# Fitting a minibinder to an organic solvent tolerance-like domain

A tryptophan and a phenylalanine on the target's strands formed an aromatic patch at the heart of this binding site. The target was an organic solvent tolerance-like N-terminal domain-containing protein from Caulobacteraceae, and the binder was an 80-residue miniprotein. All structures and binding effects described here were computed, not measured.

Target sequence: MRKVTTITAAMVALALGAGAAQAQIAPRSNAPVDIAADQSDFLTQECRSIWKGDVEALQARTRLRAQTLNVYAVKKGDECGETDRLVAEGNVYYVEADRTVRADTAVYTARAETITLTGNVVVVQGKSVARAERVVINLQTGQSQMFAGSKGRGSKNRVRGIFYPAGNPG

Starting binder: MAMRMRLRVRAPPGIEELLEELRRRYPEAEISYERESEDVITIVVEAEDNNDFFKIGGELQEYIDAGEARRRRRERGGSS

Computed backbone of the complex, before any changes:
Amino acid sequence: MRKVTTITAAMVALALGAGAAQAQIAPRSNAPVDIAADQSDFLTQECRSIWKGDVEALQARTRLRAQTLNVYAVKKGDECGETDRLVAEGNVYYVEADRTVRADTAVYTARAETITLTGNVVVVQGKSVARAERVVINLQTGQSQMFAGSKGRGSKNRVRGIFYPAGNPG
Amino acid sequence: MAMRMRLRVRAPPGIEELLEELRRRYPEAEISYERESEDVITIVVEAEDNNDFFKIGGELQEYIDAGEARRRRRERGGSS
């Protein structure tokens, strides 16, 4: 009788820890994403829900407001997996404790762990105001980047704003 | 990460019984509700499992929609 202690090499790929985030709108938050609207539709066979009318998504102290919100999850046979994408449209407001971002559209992308706000973007923080074509918020860090957009041939392709130092001059 | 929905809807007959049944069928989800009047109920569903979130949402929406369809038929039949 042979005593065989098989130590299986633990070559299990470490990639399983990446991209585990469900829906997220607030940086560095594990709080639930709370969605409310005047109307909802659940297209459960598509793993999609549609929210219309004074839509509000809340997570921690971050609020996203829009006219319409689509929630997409990955379809896995007859079940719904992780949230893949949130698409907010119509006079979007992304509201944080210290800033507000207005845009035409906001897209949360789970794989990128970002929210991308596009279309007539205005960022207000304190007394500072900046305008852009696109703002990308990194949900791991809370840092954001502003872009003049990708329209290519505008006579002016720049981010523009009026900035005031911290602490109000008044 | 959990998803939470808040639905404030016209309460079809039997909605609380459905909600209690859904609690039993989806024990990992947190389902709460408060009837605000004879006609209005607020329903809150929190689920970490997206499958539960969409299944519960779908069942609720189907029941609410059916109640609305019955109400509209009564209104048309009563006026016709």
């Amino acid at each position: 009788m042979r005593k065989v202690t098989t130590i299986t090499a633990a070559m299990v790929a470490l990639a399983l820890g990446a991209g585990a985030a469900q829906a997220q709108i607030a940086p560095r938050s594990n709080a639930p994403v709370d969605i409310a609207a005047d109307q909802s539709d659940f297209l459960t066979q598509e793993c999609r829900s549609i929210w219309k009318g004074d839509v509000e998504a809340l997570q921690a102290r971050t609020r996203l407001r829009a006219q319409t919100l689509n929630v997409y999850a990955v379809k896995k046979g007859d079940e719904c997996g992780e949230t893949d994408r949130l698409v907010a449209e119509g006079n979007v407001y992304y509201v944080e404790a210290d800033r507000t971002v207005r845009a035409d559209t906001a897209v949360y992308t789970a794989r990128a762990e970002t929210i991308t706000l596009t279309g007539n973007v205005v960022v207000v923080q304190g007394k500072s105001v900046a305008r852009a074509e696109r703002v990308v918020i990194n949900l791991q860090t809370g840092q954001s980047q502003m872009f003049a957009g990708s329209k290519g041939r505008g006579s002016k392709n720049r981010v523009r704003g009026i900035f005031y130092p911290a602490g109000n001059p008044g | 990460m959990a998803m939470r929905m808040r639905l404030r809807v016209r309460a079809p007959p039997g909605i609380e019984e459905l909600l209690e049944e859904l609690r039993r069928r989806y024990p990992e989800a947190e389902i709460s509700y408060e009837r605000e009047s004879e006609d209005v109920i607020t329903i809150v569903v929190e689920a970490e499992d997206n499958n539960d979130f969409f299944k519960i949402g779908g069942e609720l929406q189907e029941y609410i929609d059916a109640g609305e369809a019955r109400r509209r038929r009564r209104e048309r039949g009563g006026s016709s």

The binder's first strand paired with the target backbone at Val33 and Ile35, while its second helix lay across target Phe42 and reached Cys80. Each round was compared with the baseline, the best design so far, and its mutations were carried forward only if they improved on it.

## The N-terminus and the start of helix 2

Round 1 combined M1R, V40I and N51T. Binder Met1 had rested against target Gln22, Ala23 and Asn30, Val40 had no steady contact, and Asn51 had touched target Glu79 and hydrogen-bonded to Cys80. With these mutations, the complex was predicted to be more stable, and they entered the baseline. Arg1 formed a backbone hydrogen bond with target Asn30, Ile40 made no steady contact, and Thr51 lost the backbone-to-backbone bond with Cys80. The new bond may have anchored the terminus, although no mutation was tested alone.

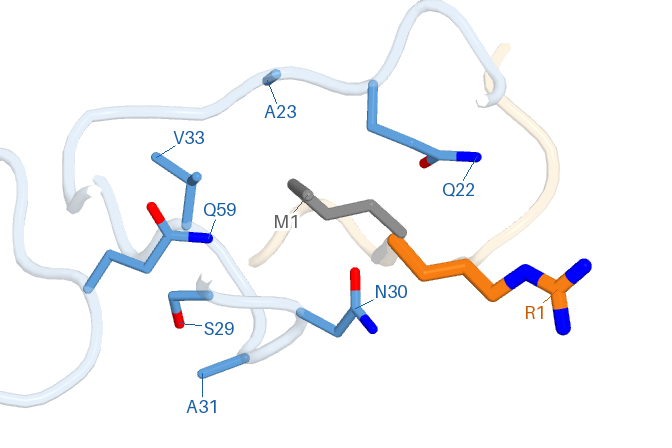
M1R near target Gln22 and Asn30, with the old side chain gray, the new one orange and target residues blue. These views use one predicted model apiece and draw its polar contacts as dashes; the text goes by what most predictions agree on, which may be fewer bonds.

Round 2 introduced R6P, T51L and F54W. Binder Arg6 had bonded to target Asp34 and the Ile35 backbone, Thr51 to Cys80, and Phe54 had filled a pocket including target Phe42, Cys47, Arg48, Ser49, Ala73 and Cys80. The predicted verdict on binding was strongly unfavorable. No reliable bound structure emerged. Proline lacks the backbone NH used in strand pairing, and tryptophan may have crowded the pocket.

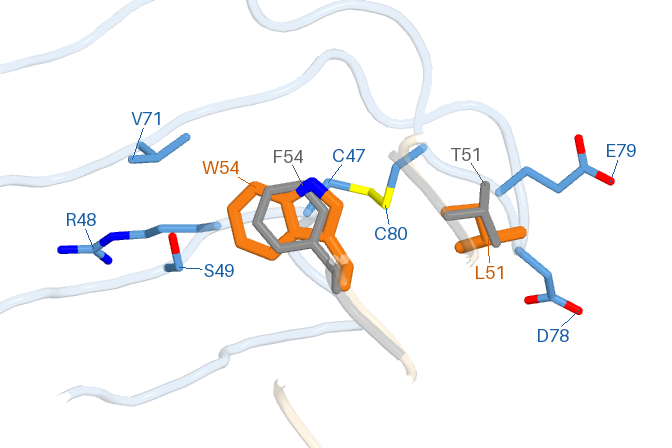
F54W and T51L, laid onto the earlier pose, near target Cys47, Arg48 and Cys80.

Round 3 made A2S, T42N and T51N. Binder Ala2 had touched target Pro32 and paired with Val33, Thr42 had no steady contact, and Thr51 had met target Glu79 and Cys80. Placed in the baseline, the mutations shifted predicted binding favorably and were kept. Ser2 retained the Val33 bond, Asn42 remained without steady contact, and the restored Asn51 regained its backbone-to-backbone bond with Cys80, one plausible source of the gain.

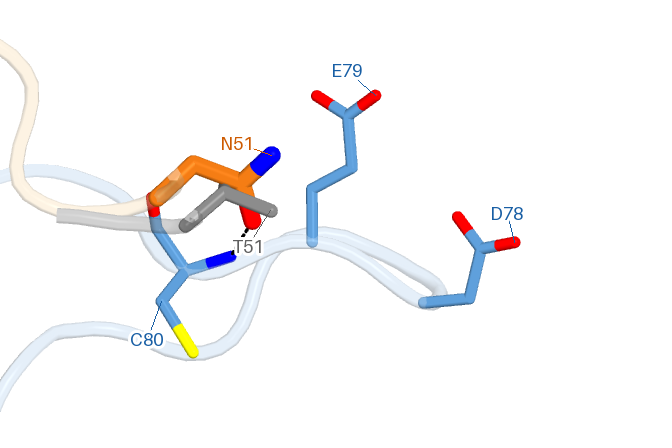
T51N beside target Asp78, Glu79 and Cys80.

Round 4 tried R1E, D49R and G57N. Binder Arg1 had lain against target Gln22 and Asn30, Asp49 had grazed Gln22 and Cys80, and Gly57 had grazed Phe42. Given these mutations, the binder was expected to bind far worse. No dependable pose remained to show why, though asparagine may have needed room that glycine left free beside target Phe42.

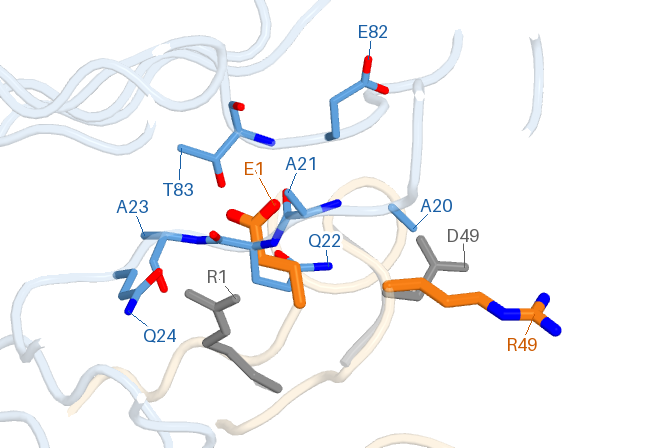
R1E and D49R, laid onto the earlier pose, near target Gln22, Glu82 and Thr83.

## The loops and the face of helix 2

Round 5 brought R1M, S2E and E48Y. Binder Arg1 had touched target Gln22 and Asn30, Ser2 had paired with Val33, and Glu48 had made a backbone hydrogen bond to Gln22. The predicted effect was a looser hold on the target. Met1 and Glu2 kept those partners and added target Ala20 and Pro32, respectively, but Tyr48 had no steady contact. Losing the Gln22 bond may have outweighed the added packing.

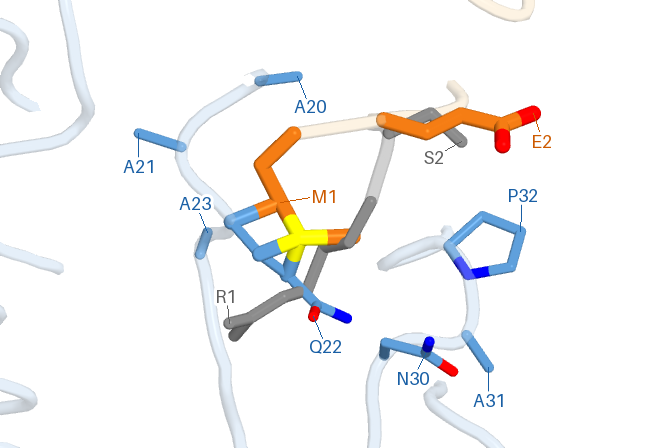
R1M and S2E near target Ala20, Gln22, Asn30 and Pro32.

Round 6 combined M5I, D49E and F54M. Binder Met5 had lain on target Phe42 and Trp51, Asp49 had brushed Gln22 and Cys80, and Phe54 had occupied its pocket. Against the baseline, the variant was predicted to be a much poorer binder. Ile5 kept both aromatic partners and Glu49 only brushed target Ala21. Met54 lost target Ser49, Ala73 and the backbone bond to Thr44, suggesting that a flexible chain filled the pocket less well than a flat ring.

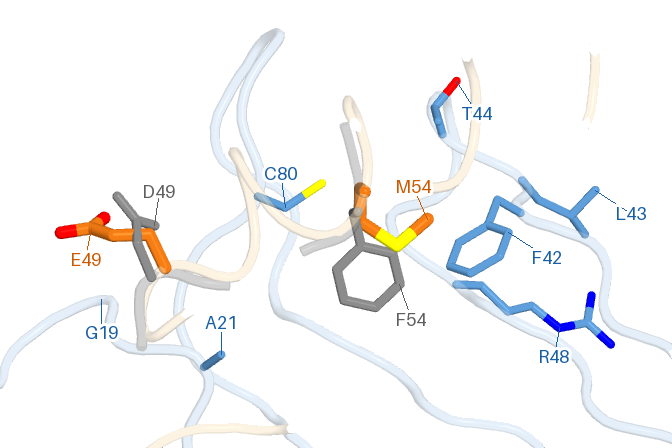
F54M and D49E near target Ala21, Phe42, Thr44 and Cys80.

Round 7 introduced S2E, D49M and N50L. Binder Ser2 had paired with target Val33, Asp49 had made only glancing contacts, and Asn50 had hydrogen-bonded to target Gln22, Thr83 and the Gly81 backbone. With these changes, the modelled complex was less stable. Glu2 added a bond to target Thr83, Met49 had no steady contact, and Leu50 leaned on Ala73 and Thr83. Leucine could not reproduce the amide's hydrogen bonds, and neighboring Asn51 lost a backbone bond to Cys80, so this corner probably suited polar groups.

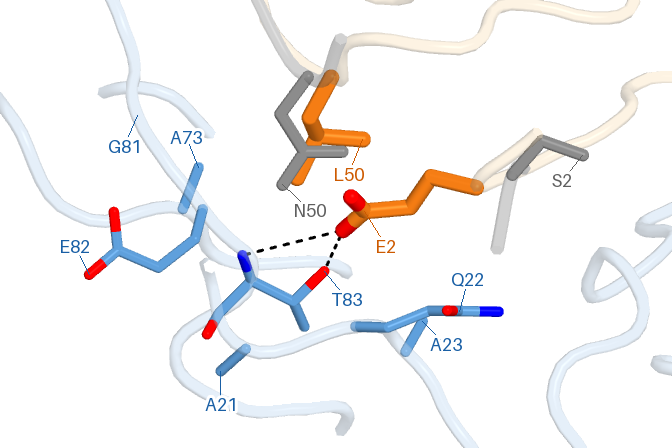
N50L and S2E near target Gln22, Ala73, Gly81 and Thr83.

Round 8 tried R1H, R4W and F54W. Binder Arg1 had touched target Gln22 and Asn30, Arg4 had paired with Val33 and Ile35 while forming a salt bridge to Asp34, and Phe54 had sat in its pocket. The computed verdict on binding was heavily unfavorable. No trustworthy pose was found. Removing the charge opposite Asp34 and enlarging the pocket residue were both plausible causes.

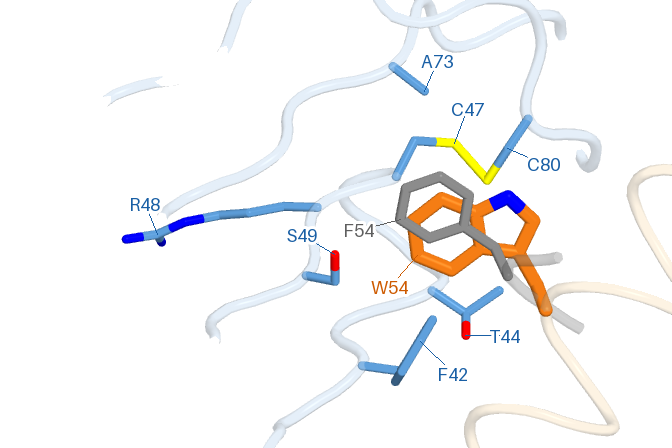
F54W among target Phe42, Cys47, Ser49, Ala73 and Cys80.

Round 9 made K55Y alone. Binder Lys55 had hydrogen-bonded to the backbone of target Asp78. In the baseline, this mutation shifted predicted binding unfavorably. Tyr55 kept that bond and added packing on target Thr44, while binder Gln61 lost contact with Asp41. The contacts did not clearly explain the result, though lysine's charge may have suited the acidic loop around target Asp78.

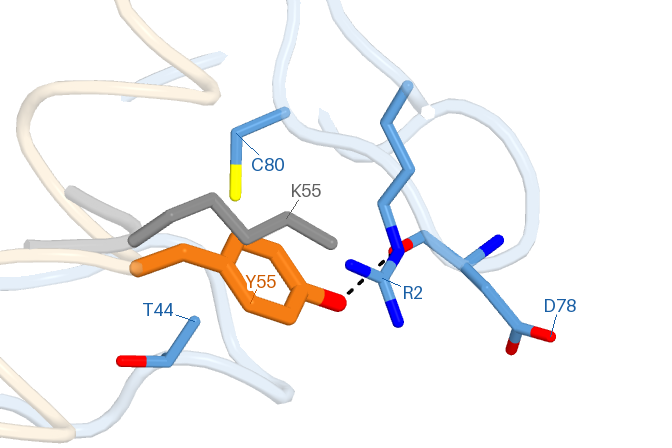
K55Y near target Thr44, Asp78 and Cys80.

Round 10 combined E46K, K55G and Q61N. Binder Glu46 had grazed target Pro32, Lys55 had bonded to Asp78, and Gln61 had bonded to Ser40 and touched Asp41. So altered, the binder was expected to bind much worse. Lys46 still grazed Pro32, Gly55 made no steady contact, and the shorter Asn61 bonded to Asp41 instead of Ser40. Besides giving up the Asp78 bond, glycine may have weakened the helix.

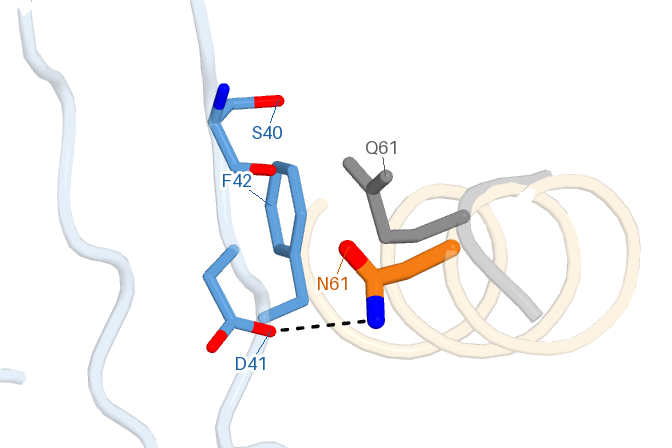
Q61N beside target Ser40, Asp41 and Phe42.

## The aromatic residues of helix 2

Round 11 made the single mutation F53W. Binder Phe53 had packed only against target Phe42. The predicted effect was a tighter hold, and Trp53 joined the baseline. It kept Phe42 and also reached target Ile35, Ser49 and Trp51. The larger ring apparently covered a mostly hydrophobic surface that phenylalanine had left unfilled.

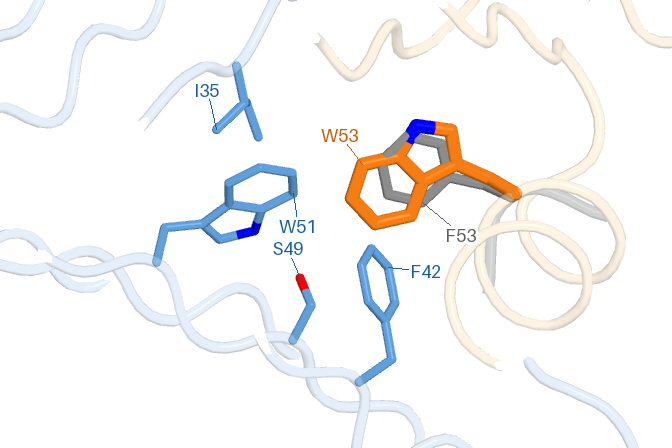
F53W against target Ile35, Phe42, Ser49 and Trp51.

Round 12 introduced R1K, R4M and F54Y. Binder Arg1 had by now been bonding to target Gln24, Arg4 had bridged to Asp34, and Phe54 had filled its pocket. Compared with the baseline, the variant was predicted to be a far poorer binder. Lys1 lost Gln24, and Met4 kept the strand pairing without the salt bridge. Tyr54 added hydrogen bonds to the backbone of target Cys47 and Val71, but these may not have repaid the lost bridge or the cost of burying a hydroxyl.

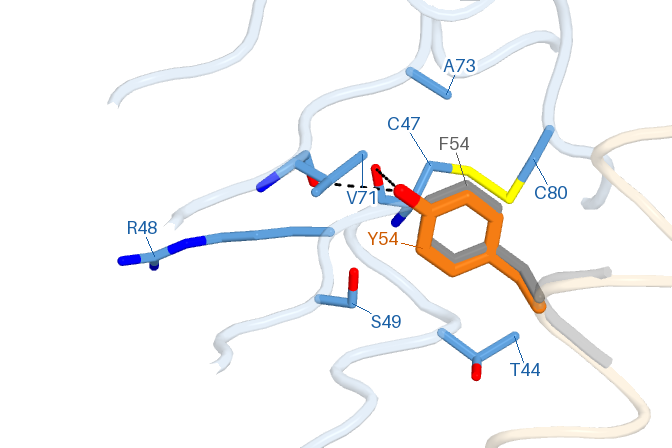
F54Y among target Cys47, Ser49, Val71, Ala73 and Cys80.

Round 13 tried E48S, W53N and F54V. Binder Glu48 had bonded through its backbone to target Gln22, Trp53 had covered the aromatic patch, and Phe54 had occupied the adjacent pocket. With these mutations, the complex was predicted to be far less stable. No credible pose remained, probably because shrinking both rings removed much of the hydrophobic contact.

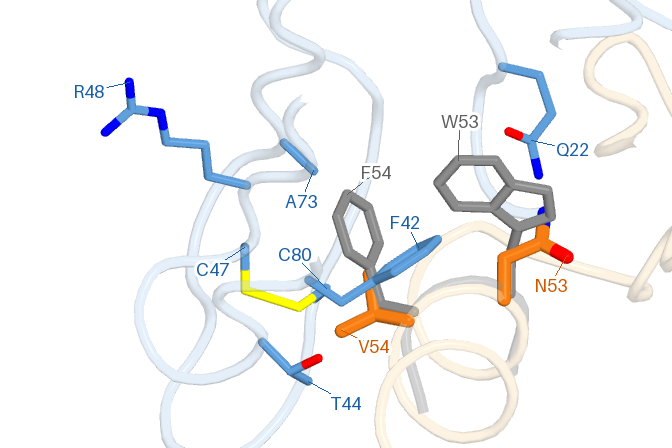
F54V and W53N, laid onto the earlier pose, near target Phe42, Cys47 and Cys80.

## The first strand and its approach

Round 14 made R1Q alone. Binder Arg1 had touched target Gln22 and Asn30 and hydrogen-bonded to Gln24. The predicted verdict on binding was roughly neutral, and the baseline kept arginine. Gln1 retained Gln22 and Asn30 but lost Gln24, suggesting that neither that bond nor the positive charge contributed much.

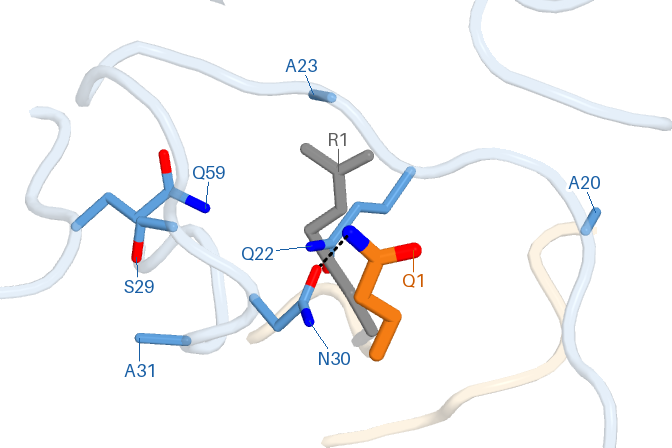
R1Q near target Gln22, Ser29 and Asn30.

Round 15 combined R4K, M5Q and Q61G. Binder Arg4 had touched target Pro32 and bridged to Asp34, Met5 had lain on Phe42 and Trp51, and Gln61 had met Ser40 and Asp41. Added to the baseline, the mutations shifted predicted binding sharply for the worse. Lys4 kept the salt bridge but lost Pro32, Gln5 lost Phe42, and Gly61 had no steady contact. Binder Leu7 also left target Trp51, so a polar amide may have disturbed the hydrophobic cluster.

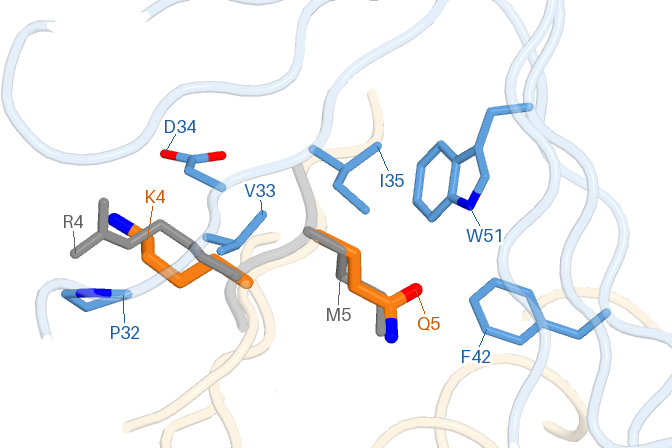
R4K and M5Q near target Pro32, Asp34, Phe42 and Trp51.

Round 16 introduced R1Q, R4Y and E46L. Binder Arg1 had met target Gln22, Gln24 and Asn30, Arg4 had bridged to Asp34, and Glu46 had rested on Pro32. Given these mutations, the binder was expected to bind far worse. Gln1 only grazed Gln22, Leu46 stayed on Pro32, and binder Glu48 lost its Gln22 bond. Tyr4 kept the packing and strand pairing but not the salt bridge. Since R1Q alone had been about neutral, suspicion fell on R4Y and E46L.

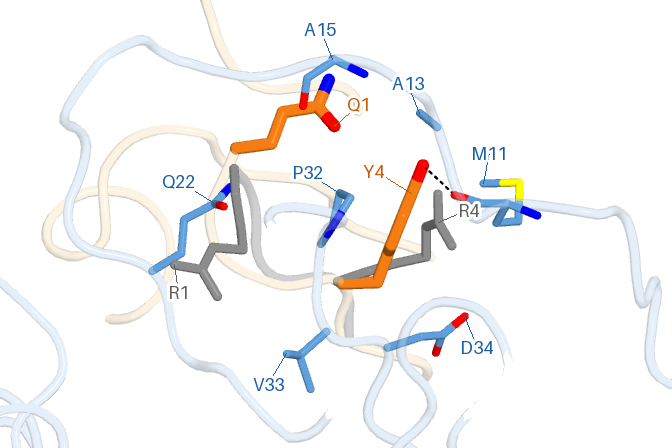
R4Y and R1Q, with the old binder laid onto the new pose, near target Gln22, Pro32 and Asp34.

## The interface as a whole

The best design came from round 11 and differed from the start by M1R, A2S, V40I, T42N and F53W. It was predicted to bind far better than the starting binder, with a confidently modelled interface.

Final binder: RSMRMRLRVRAPPGIEELLEELRRRYPEAEISYERESEDIINIVVEAEDNNDWFKIGGELQEYIDAGEARRRRRERGGSS

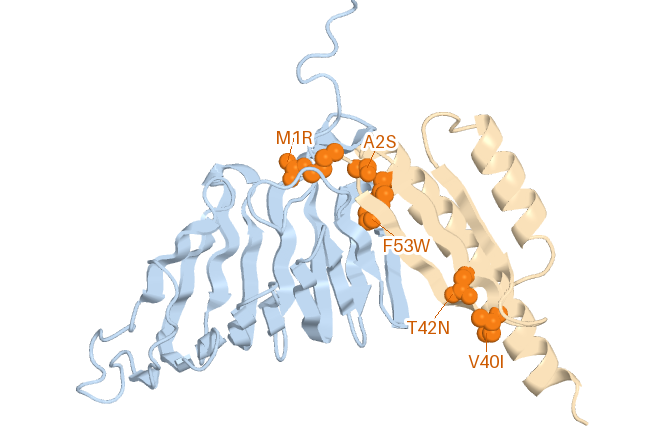
The final complex, with the target pale blue, the binder pale orange and side chains that differ from the start as orange spheres.

The predictions favored a binder strand paired with target Val33 and Ile35, with Arg4 and Arg6 facing target Asp34 and hydrophobic Met5 and Leu7 on the aromatic patch. On helix 2, they favored tryptophan at 53 to span target Ile35, Phe42 and Trp51, and phenylalanine at 54 in the pocket beside Cys47 and Cys80. Every variant replacing binder Arg4 or Phe54 fared far worse, although each carried other mutations.

Around this core, the favored designs kept binder Asn50 and Asn51 to bond with the target backbone at Gly81 and Cys80, Lys55 near Asp78, and Gln61 reaching Ser40. Position 1 accepted either arginine or glutamine. The predictions argued against tyrosine at 55 and, less directly, against proline in the pairing strand, glycine at helix contacts, and trading polar anchors for hydrophobic bulk.